# Antibody substitutions against a plasmid stabilization system protein

The target is a plasmid stabilization system protein from Terriglobia.

Target sequence: MKIEFLPRAEGDIIRQFRYYLVEQEAPMTAMRFREAVIESVKHLQPHPPIGSLFPGSIPGLRSWPVKGFEMIRIYYFEAPGCLRVVRVLHGKREVRRILKWEE

Starting antibody Fv, numbered sequentially along each chain: VH: QVQLQQPGAELVQPGTSVRLSCKASGYTFTTYAMHWVKQRPGQGLEWIGEIFPYVGFANYNEKFKTKATLTVDKSSSTAYMQLSSLTSEDSAVYYCTRDLLFTMILAYWGQGTLVTVSA VL: DIQMTQSPASLSASVGETVTITCRASGNISFWLAWYQQKQGKSPQLLVYNTNNLADGVPSRFSGSESGTQYSLKINSLQPEDFGSYYCQHSGYTPATFGSGTKLELK

In silico complex, binder last:
């Protein structure tokens, strides 16, 4: 199964990483966050339906918490032969706001 | 285009130190980690470590933790690696390389610096 | 640490042949695997990342695949510019480790 990070998901990860690294002055937390994202996507890849369905305008959109950073969730859907990571966001309010803009 | 410029060669004495440079251009230097990789003649590639330029935090392969010191100069967009207590085992080509974002996919490489430690 | 066992160490082939290079990971790295090409006297170049994604500008005669902990790079219809060394690398964990390399030589 092919794994694809959409540009906005990559931007989300960069923003969160820099939040820990720069704004929180917590480089070890930033490193742990990066590893947690890597591990969470590894966990999803063989079993995409384990994530919770997120009802809305994107059919089949699912979410999965980043292990150790559970307020941050990976938002993804499965396409034929591909798992697409759409966003990586803190809190459910962010997702509703952002999905409204992506429509 | 992303470019990583390294000097071609350094000839050094055993027991001394050397500082290798890697000047970056074509992207925002502070956004991405810079990685360093060692290649001995006729041998494979070894990952030495990474540095995050914005704060200067470095994460090392344990094998190289006492051998290499990674630093940056943000004002000149230059990454450095100092190799200490040089021996013939340190004679190699050393590459700086930049990853794609949050994985260790090494997409952009310098031309490498050949370090020769003469006996 | 994850070790990457690459085979063969060397391979001779003619232009137009199809070759396959393999790596085996000592543990579960999922899709976090990359392939690099290194021509003599040059730096490595990224060919494939995330097991089967071609890097920009890489011809479609290159392809990556996986089966369990075994990963393959296939080169269809070899061209003169394809001769050189090839390395696999797991890309998800620190320290990153590389396979020992495969030297692809003109027969």
């Amino acid at each position: 199964m092919k794994i694809e990070f959409l540009p906005r998901a990559e931007g989300d990860i960069i923003r969160q990483f820099r939040y820990y690294l720069v704004e929180q002055e917590a480089p070890m937390t930033a490193m742990r966050f990066r590893e947690a994202v890597i591990e969470s996507v590894k966990h999803l890849q063989p079993h995409p339906p384990i994530g919770s369905l997120f009802p809305g305008s994107i059919p089949g959109l699912r979410s999965w918490p980043v292990k150790g950073f559970e307020m941050i969730r990976i938002y993804y859907f499965e396409a034929p032969g591909c798992l697409r990571v759409v966003r990586v966001l803190h809190g459910k309010r962010e997702v509703r706001r952002i999905l409204k803009w992506e429509e | 285009q992303v470019q990583l410029q390294q000097p071609g060669a350094e000839l050094v004495q055993p027991g001394t130190s050397v500082r290798l440079s890697c000047k970056a251009s074509g992207y925002t230097f502070t956004t991405y980690a810079m990685h360093w990789v060692k290649q001995r003649p006729g041998q494979g590639l070894e990952w030495i470590g990474e540095i995050f330029p914005y704060v200067g935090f470095a994460n090392y392969n344990e094998k190289f933790k006492t051998k290499a010191t990674l630093t940056v100069d943000k004002s000149s967009s230059t990454a450095y690696m100092q190799l200490s207590s040089l021996t013939s085992e340190d004679s190699a080509v050393y590459y700086c390389t930049r990853d794609l974002l949050f994985t260790m996919i090494l997409a952009y490489w310098g031309q490498g610096t050949l370090v020769t430690v003469s006996a | 640490d994850i070790q990457m066992t690459q085979s063969p160490a060397s391979l001779s082939a003619s232009v137009g042949e199809t070759v396959t290079i393999t790596c085996r990971a000592s543990g579960n790295i999922s899709f976090w695997l990359a392939w690099y090409q290194q021509k003599q006297g040059k730096s490595p170049q990224l060919l494939v990342y995330n097991t089967n994604n071609l890097a920009d500008g890489v011809p479609s005669r290159f392809s990556g695949s996986e089966s369990g902990t075994q990963y393959s790079l296939k080169i269809n219809s070899l061209q003169p510019e394809d001769f050189g060394s090839y390395y696999c690398q797991h890309s998800g964990y620190t320290p990153a480790t590389f396979g020992s390399g495969t030297k692809l030589e003109l027969k």

All structures and binding effects described here are computed predictions, not measurements.

1. What does heavy-chain Tyr54→His do together with light-chain Trp32→Gln/Asn53→Arg/Gly92→Ala? Prediction: The mutant ranks lower than the starting design, which remains the working design. Light-chain Trp32 covers target Phe5, Ile38 and Val41, whereas glutamine reaches only Ile38. The new arginine forms a salt bridge with target Glu10, apparently too little to offset the lost hydrophobic packing.

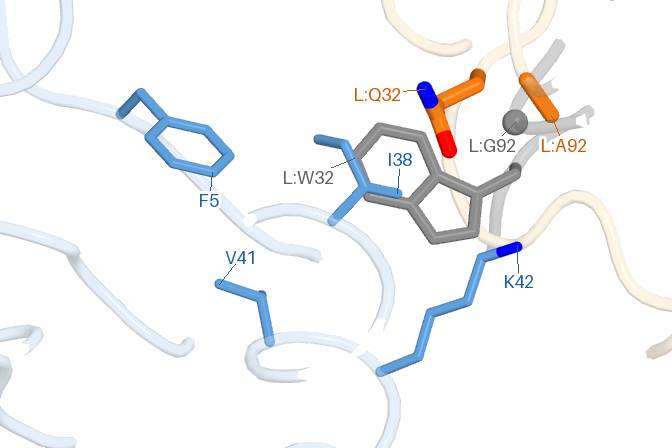
Light-chain Trp32→Gln/Gly92→Ala near target Phe5, Ile38 and Val41, with old side chains gray, new ones orange and target residues blue. Only one of the repeated predictions is pictured each time, with dashes for its possible hydrogen bonds; only those that persist from model to model count as bonds in the text.

2. How does heavy-chain Phe57→Arg fare with light-chain Phe31→Tyr? Prediction: The pair is predicted to weaken binding greatly. The heavy-chain ring originally lies against target Pro27, Met28 and Met31, and the light-chain ring against Ile3, Val41 and Gln45. Arginine may suit the first, nonpolar patch poorly, but the mutant cannot be placed reliably enough to tell.

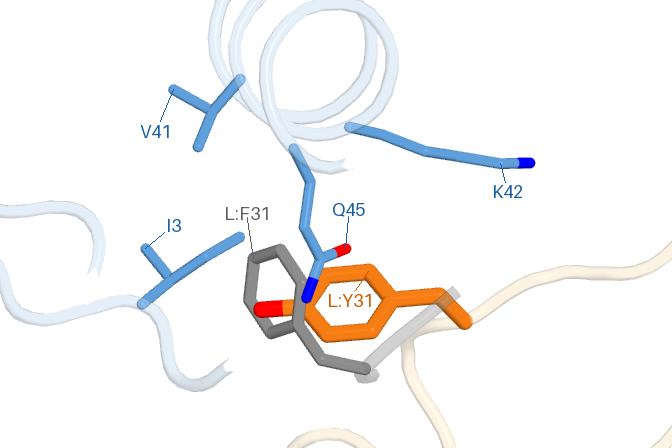
Light-chain Phe31→Tyr with target Ile3, Val41 and Gln45.

3. What follows from heavy-chain Glu50→Thr/Phe102→Leu? Prediction: This mutant is predicted to bind more weakly. Threonine gives up the salt bridge to target Arg34, while leucine trades target Ile13 for Ile14 and Phe17. Either change could be responsible.

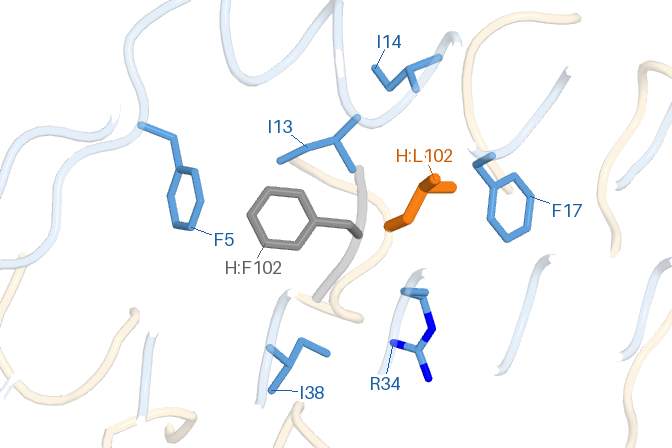
Heavy-chain Phe102→Leu among target Ile13, Ile14, Phe17 and Arg34.

4. What about heavy-chain Thr31→Val/Phe102→His with light-chain Tyr93→Phe/Thr94→Ser? Prediction: The predicted effect is negative. Histidine makes a backbone hydrogen bond with target Arg34 but loses phenylalanine's packing against Ile13 and Arg34, suggesting that this site prefers a more hydrophobic ring. Removing the light-chain tyrosine's hydroxyl also removes hydrogen bonds to target Glu39 and Lys42.

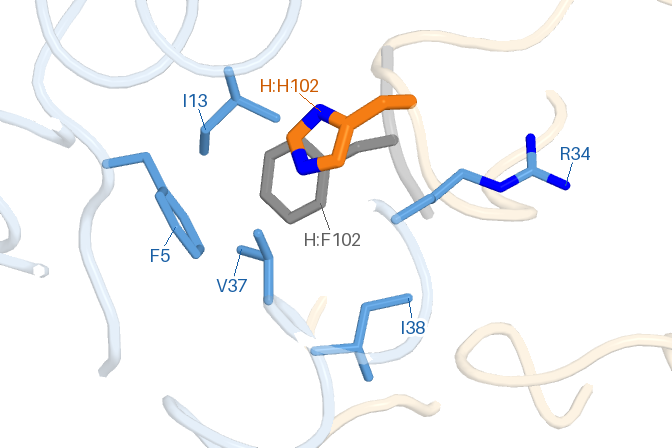
Heavy-chain Phe102→His beside target Ile13 and Arg34.

5. Where does heavy-chain Glu50→Met/Val55→Pro with light-chain Asn53→Thr/Gly92→Met rank? Prediction: It ranks about level with the working design and is not kept. The salt bridge to target Arg34 disappears, but heavy-chain Met50 meets target Met31, and light-chain Met92 reaches target Ile38, Glu39 and Lys42. New packing may balance the missing charge pair.

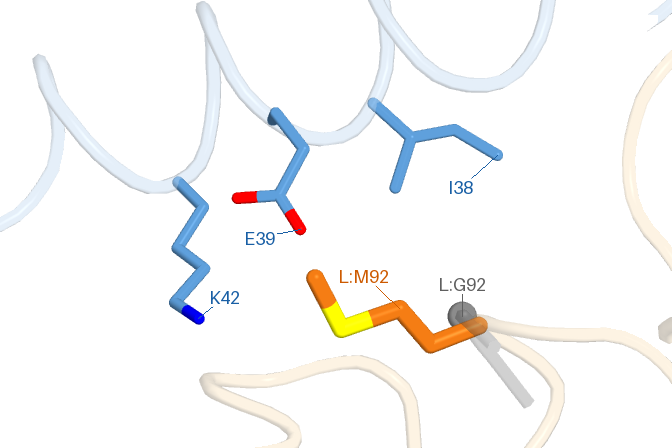
Light-chain Gly92→Met near target Ile38, Glu39 and Lys42.

6. What happens with heavy-chain Phe52→Leu/Tyr54→Lys? Prediction: These substitutions are predicted to diminish binding. Lysine still touches target Val22, and leucine keeps Phe17 while exchanging Met31 for Leu21. Heavy-chain Phe57 also loses target Met31, so poorer coverage of that methionine is a plausible cause.

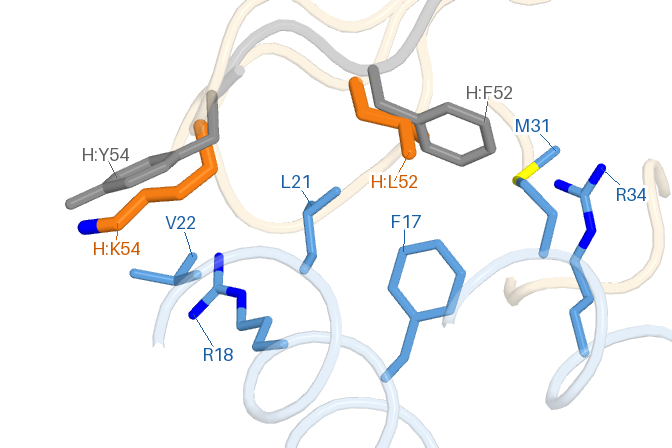
Heavy-chain Phe52→Leu/Tyr54→Lys with target Phe17, Leu21, Val22 and Met31.

7. What does light-chain Phe31→Trp do alone? Prediction: It is predicted to weaken binding. Tryptophan keeps target Ile3 and adds a hydrogen bond to Gln45, but contacts Lys42 in place of Val41. The larger ring may fit this surface less well.

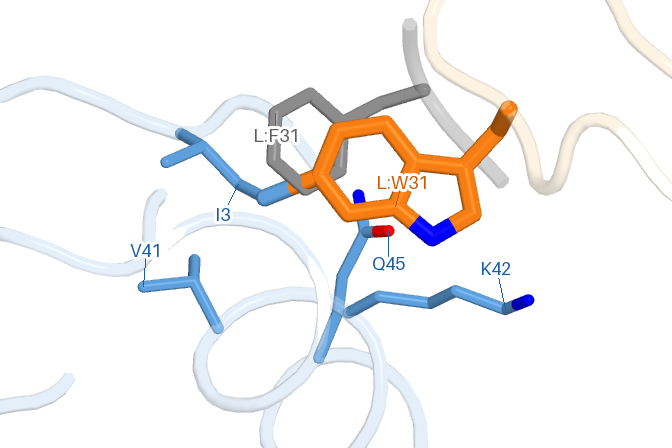
Light-chain Phe31→Trp beside target Ile3, Val41, Lys42 and Gln45.

8. What does heavy-chain Phe102→Trp do alone? Prediction: It is predicted to strengthen binding, and the mutant becomes the working design. Tryptophan retains target Ile13 and Arg34 and adds Phe5, Val37 and Ile38. Its broad indole ring probably fills a largely hydrophobic site that phenylalanine occupies only partly.

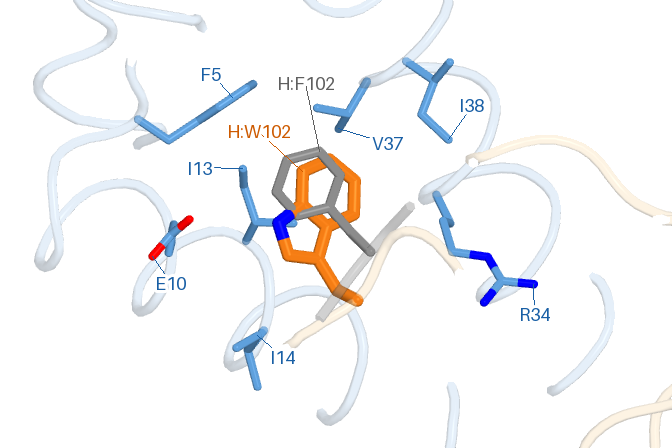
Heavy-chain Phe102→Trp among target Phe5, Ile13, Arg34, Val37 and Ile38.

9. How does heavy-chain Glu50→Arg fare? Prediction: The mutant is predicted to bind far more weakly. Although arginine touches target Met31, it puts a positive charge beside target Arg34, where glutamate forms a salt bridge. Turning attraction into repulsion likely explains the large penalty.

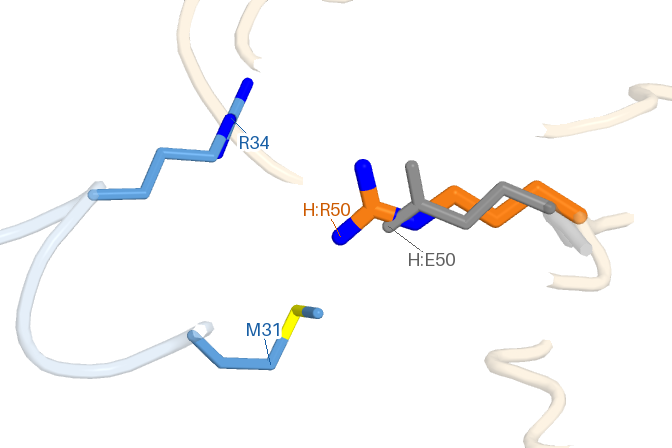
Heavy-chain Glu50→Arg near target Met31 and Arg34.

10. What comes of light-chain Phe31→Met? Prediction: Predicted binding is essentially unchanged, and the working design stays. Methionine keeps target Ile3 and Phe5 but releases Val41 and Gln45. Neighboring light-chain Trp32 picks up target Val41 and Lys42, which may compensate.

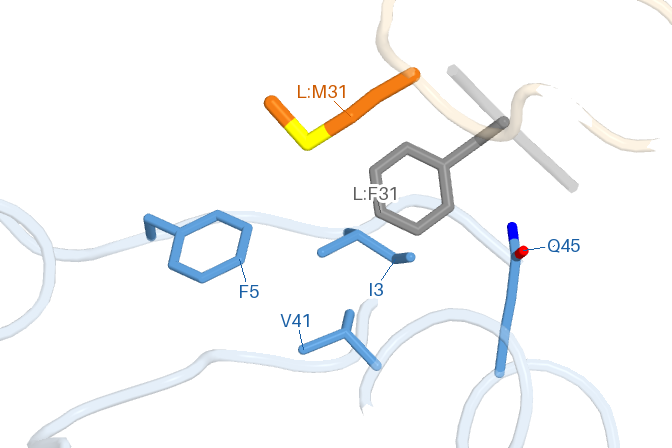
Light-chain Phe31→Met with target Ile3, Phe5, Val41 and Gln45.

11. Where does heavy-chain Thr31→Ser/Phe57→Tyr with light-chain Phe31→Ile/Asn52→Ser rank? Prediction: It ranks higher, and all four substitutions enter the working design. Heavy-chain Ser31 preserves a backbone hydrogen bond with target Arg18, and the tyrosine keeps target Pro27 and Met31 but loses Leu21. Isoleucine touches only target Ile3, while light-chain Trp32 gains target Val41 and heavy-chain Leu101 gains target Ile14. Nearby side chains may settle better, but no single substitution can take the credit.

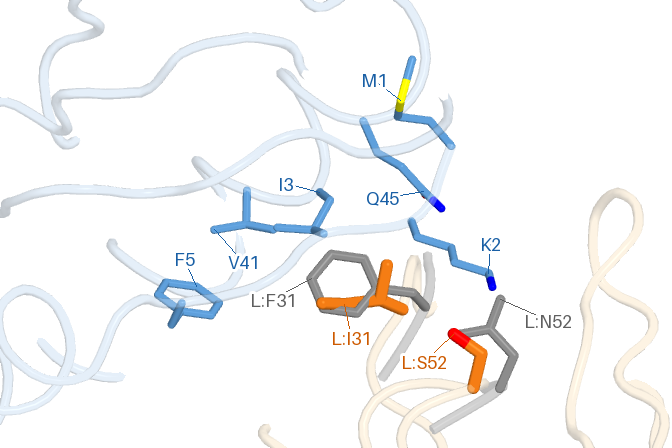
Light-chain Phe31→Ile/Asn52→Ser near target Lys2, Ile3 and Val41.

12. What happens when heavy-chain Phe52→Tyr joins light-chain Ile31→Trp? Prediction: The pair is predicted to diminish binding. Tyrosine preserves the old packing and adds a hydrogen bond to target Arg34. Tryptophan, for all its bulk, still reaches only target Ile3, and heavy-chain Thr103 loses target Ile38. As in mutant 7, the large light-chain ring may fit poorly.

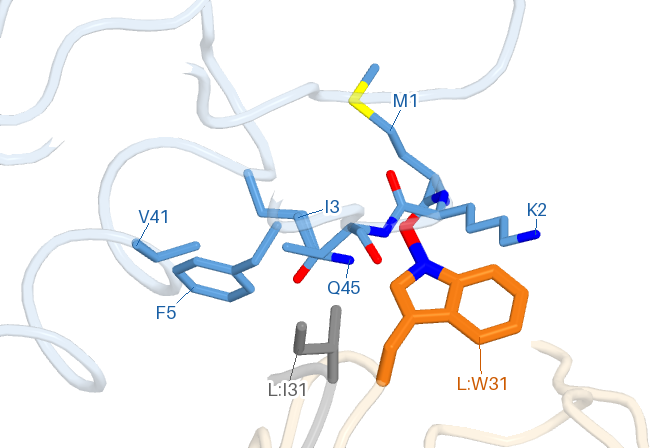
Light-chain Ile31→Trp beside target Ile3, Phe5 and Val41.

13. What about heavy-chain Val55→Ile with light-chain Tyr93→Pro? Prediction: The predicted effect is roughly neutral, and neither is kept. Isoleucine holds target Leu21 and swaps Val22 for Pro27. Proline keeps target Ile38 and gains Glu35 but drops the hydrogen bond to Glu39, suggesting that this bond is dispensable.

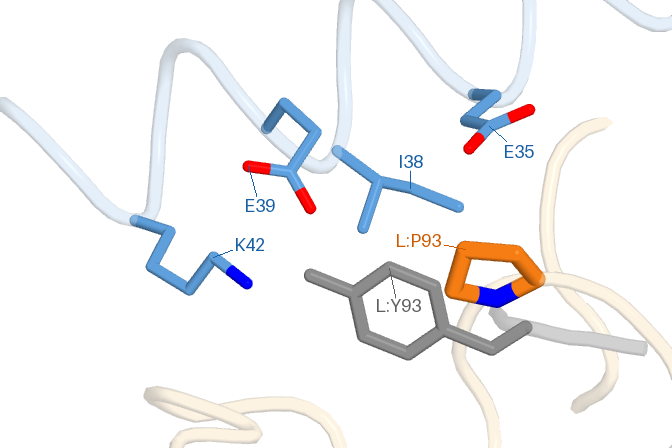
Light-chain Tyr93→Pro with target Glu35, Ile38 and Glu39.

14. How does heavy-chain Phe52→Tyr/Asn59→Asp fare with light-chain Asn28→Phe/Gly92→Pro? Prediction: The mutant ranks far lower. Tyrosine again hydrogen-bonds to target Arg34, aspartate makes no lasting contact, phenylalanine stays by Lys42, and proline rests against Ile38. Meanwhile, heavy-chain Trp102 loses target Arg34 and Val37, so the combination may disturb its fit.

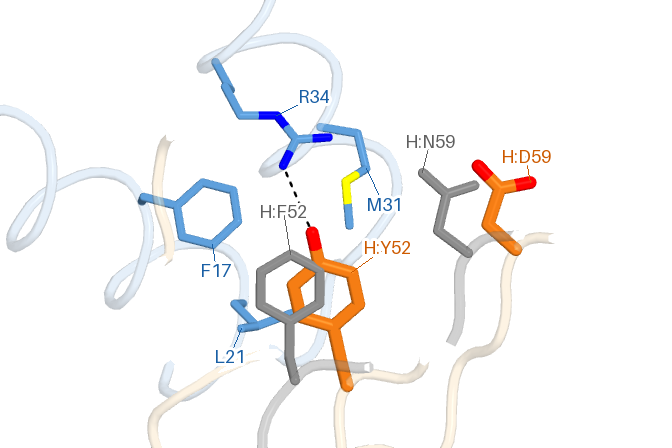
Heavy-chain Phe52→Tyr/Asn59→Asp near target Phe17, Met31 and Arg34.

15. What follows from heavy-chain Tyr54→Trp/Tyr57→Pro/Leu101→Lys with light-chain Ser30→Asp? Prediction: The predicted effect is strongly negative. The substitutions remove a ring from target Pro27 and Met31 and introduce charges where the working design meets target Ile14 and Gln45. The modelled complex is too uncertain to show which change matters.

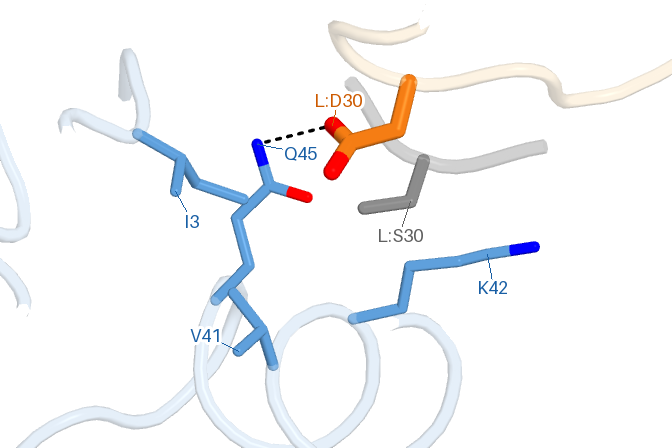
Light-chain Ser30→Asp with target Lys42 and Gln45.

16. What does heavy-chain Tyr54→Val do with light-chain Tyr93→Ser? Prediction: This mutant is predicted to bind more tightly and becomes the working design. Valine keeps target Val22 and adds Arg18, which also gains a backbone hydrogen bond with heavy-chain Thr30. Serine gives up tyrosine's contacts with target Ile38 and Glu39. The compact valine may let the heavy-chain loops sit closer, though neither substitution is tested alone.

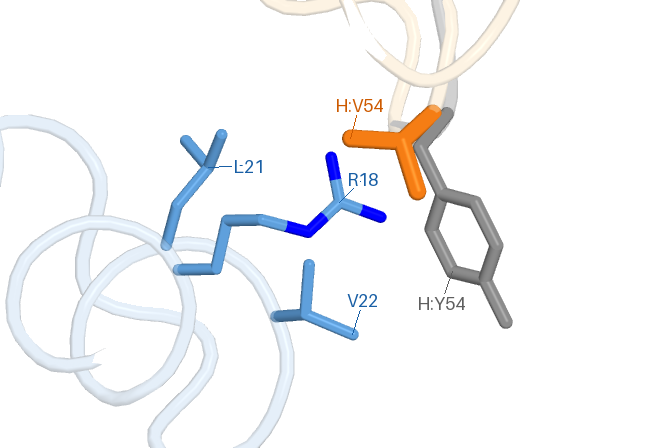
Heavy-chain Tyr54→Val beside target Arg18, Leu21 and Val22.

17. What comes of heavy-chain Ser31→Thr/Tyr57→Phe/Trp102→Phe with light-chain Ile31→Phe? Prediction: Restoring these starting residues is predicted to weaken binding sharply. Heavy-chain Phe102 manages only target Ile14 and a backbone hydrogen bond with Arg34 in place of tryptophan's broad packing. Light-chain Phe31 regains target Val41 as light-chain Trp32 loses it. Given mutant 8, removing the heavy-chain tryptophan probably contributes to the drop.

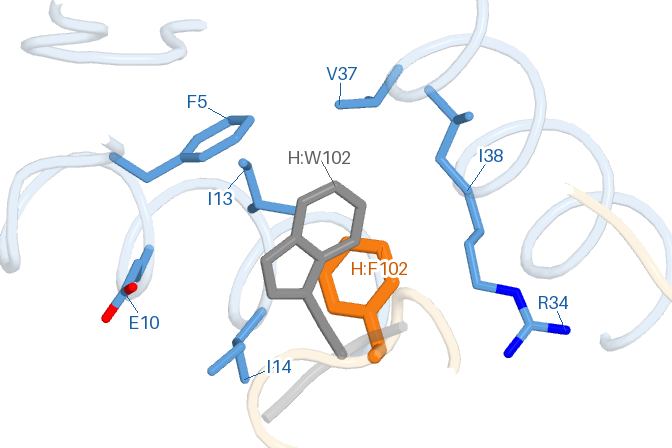
Heavy-chain Trp102→Phe among target Phe5, Ile13, Ile14, Arg34 and Ile38.

18. Where does heavy-chain Glu50→Phe with light-chain Ser30→Trp/Ile31→Tyr/Ser52→Ala rank? Prediction: It ranks much lower. Light-chain Trp30 extends beyond serine's contacts to target Ile3, Ile38 and Val41, but the antibody shifts on the target. The salt bridge to target Arg34 and the backbone hydrogen bond with Arg18 both vanish, and these losses may outweigh the added packing.

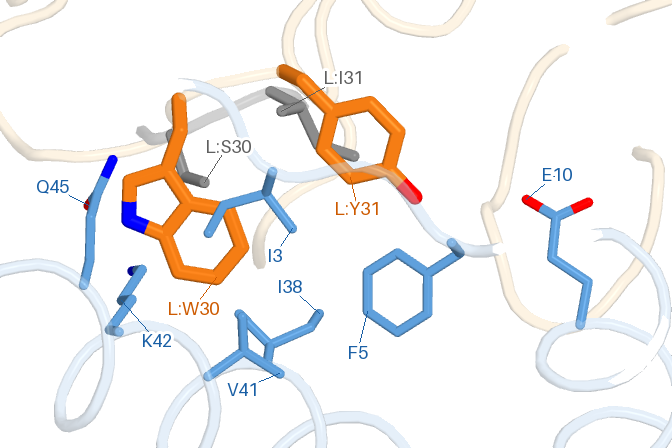
Light-chain Ser30→Trp/Ile31→Tyr near target Ile3, Phe5, Val41 and Gln45, with the old binder overlaid on the new pose.

The best design is mutant 16, which ranks far higher than the start. It carries heavy-chain Thr31→Ser/Tyr54→Val/Phe57→Tyr/Phe102→Trp and light-chain Phe31→Ile/Asn52→Ser/Tyr93→Ser, and its interface is modelled with confidence.

Final sequence: VH: QVQLQQPGAELVQPGTSVRLSCKASGYTFTSYAMHWVKQRPGQGLEWIGEIFPVVGYANYNEKFKTKATLTVDKSSSTAYMQLSSLTSEDSAVYYCTRDLLWTMILAYWGQGTLVTVSA VL: DIQMTQSPASLSASVGETVTITCRASGNISIWLAWYQQKQGKSPQLLVYNTSNLADGVPSRFSGSESGTQYSLKINSLQPEDFGSYYCQHSGSTPATFGSGTKLELK

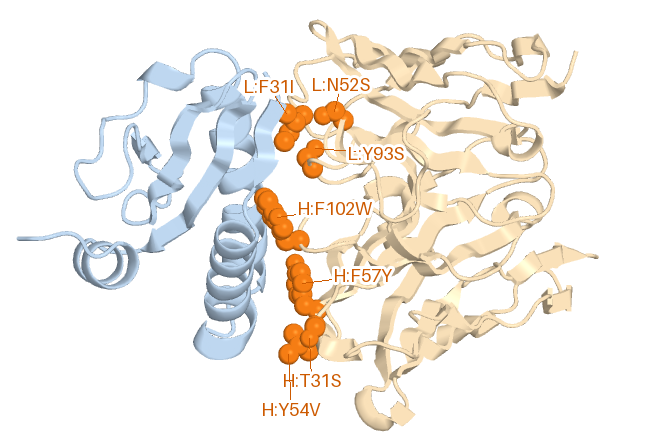
The whole final complex, with the target pale blue, the binder pale orange and side chains that differ from the start as orange spheres.

Against this target, the predictions favor well-fitted hydrophobic packing. The clearest preference is tryptophan at heavy-chain 102, spanning target Phe5, Ile13, Arg34, Val37 and Ile38. Light-chain Trp32 covers the adjoining surface out to target Val41, and heavy-chain Leu101 meets target Ile14. Aromatic rings at heavy-chain 52 and 57 appear to suit the patch around target Met31.

Beside target Arg34, the predictions favor keeping glutamate at heavy-chain 50, although methionine is tolerated in one combination. Compact nonpolar residues do well at heavy-chain 54 and light-chain 31, and light-chain 93 seems to need no target contact, though these lessons rest on combined substitutions.

The predictions argue against a positive charge at heavy-chain 50, a smaller side chain at heavy-chain 102 and tryptophan at light-chain 31. They also suggest avoiding extra bulk or hydrogen bonds that come at the expense of the central packing.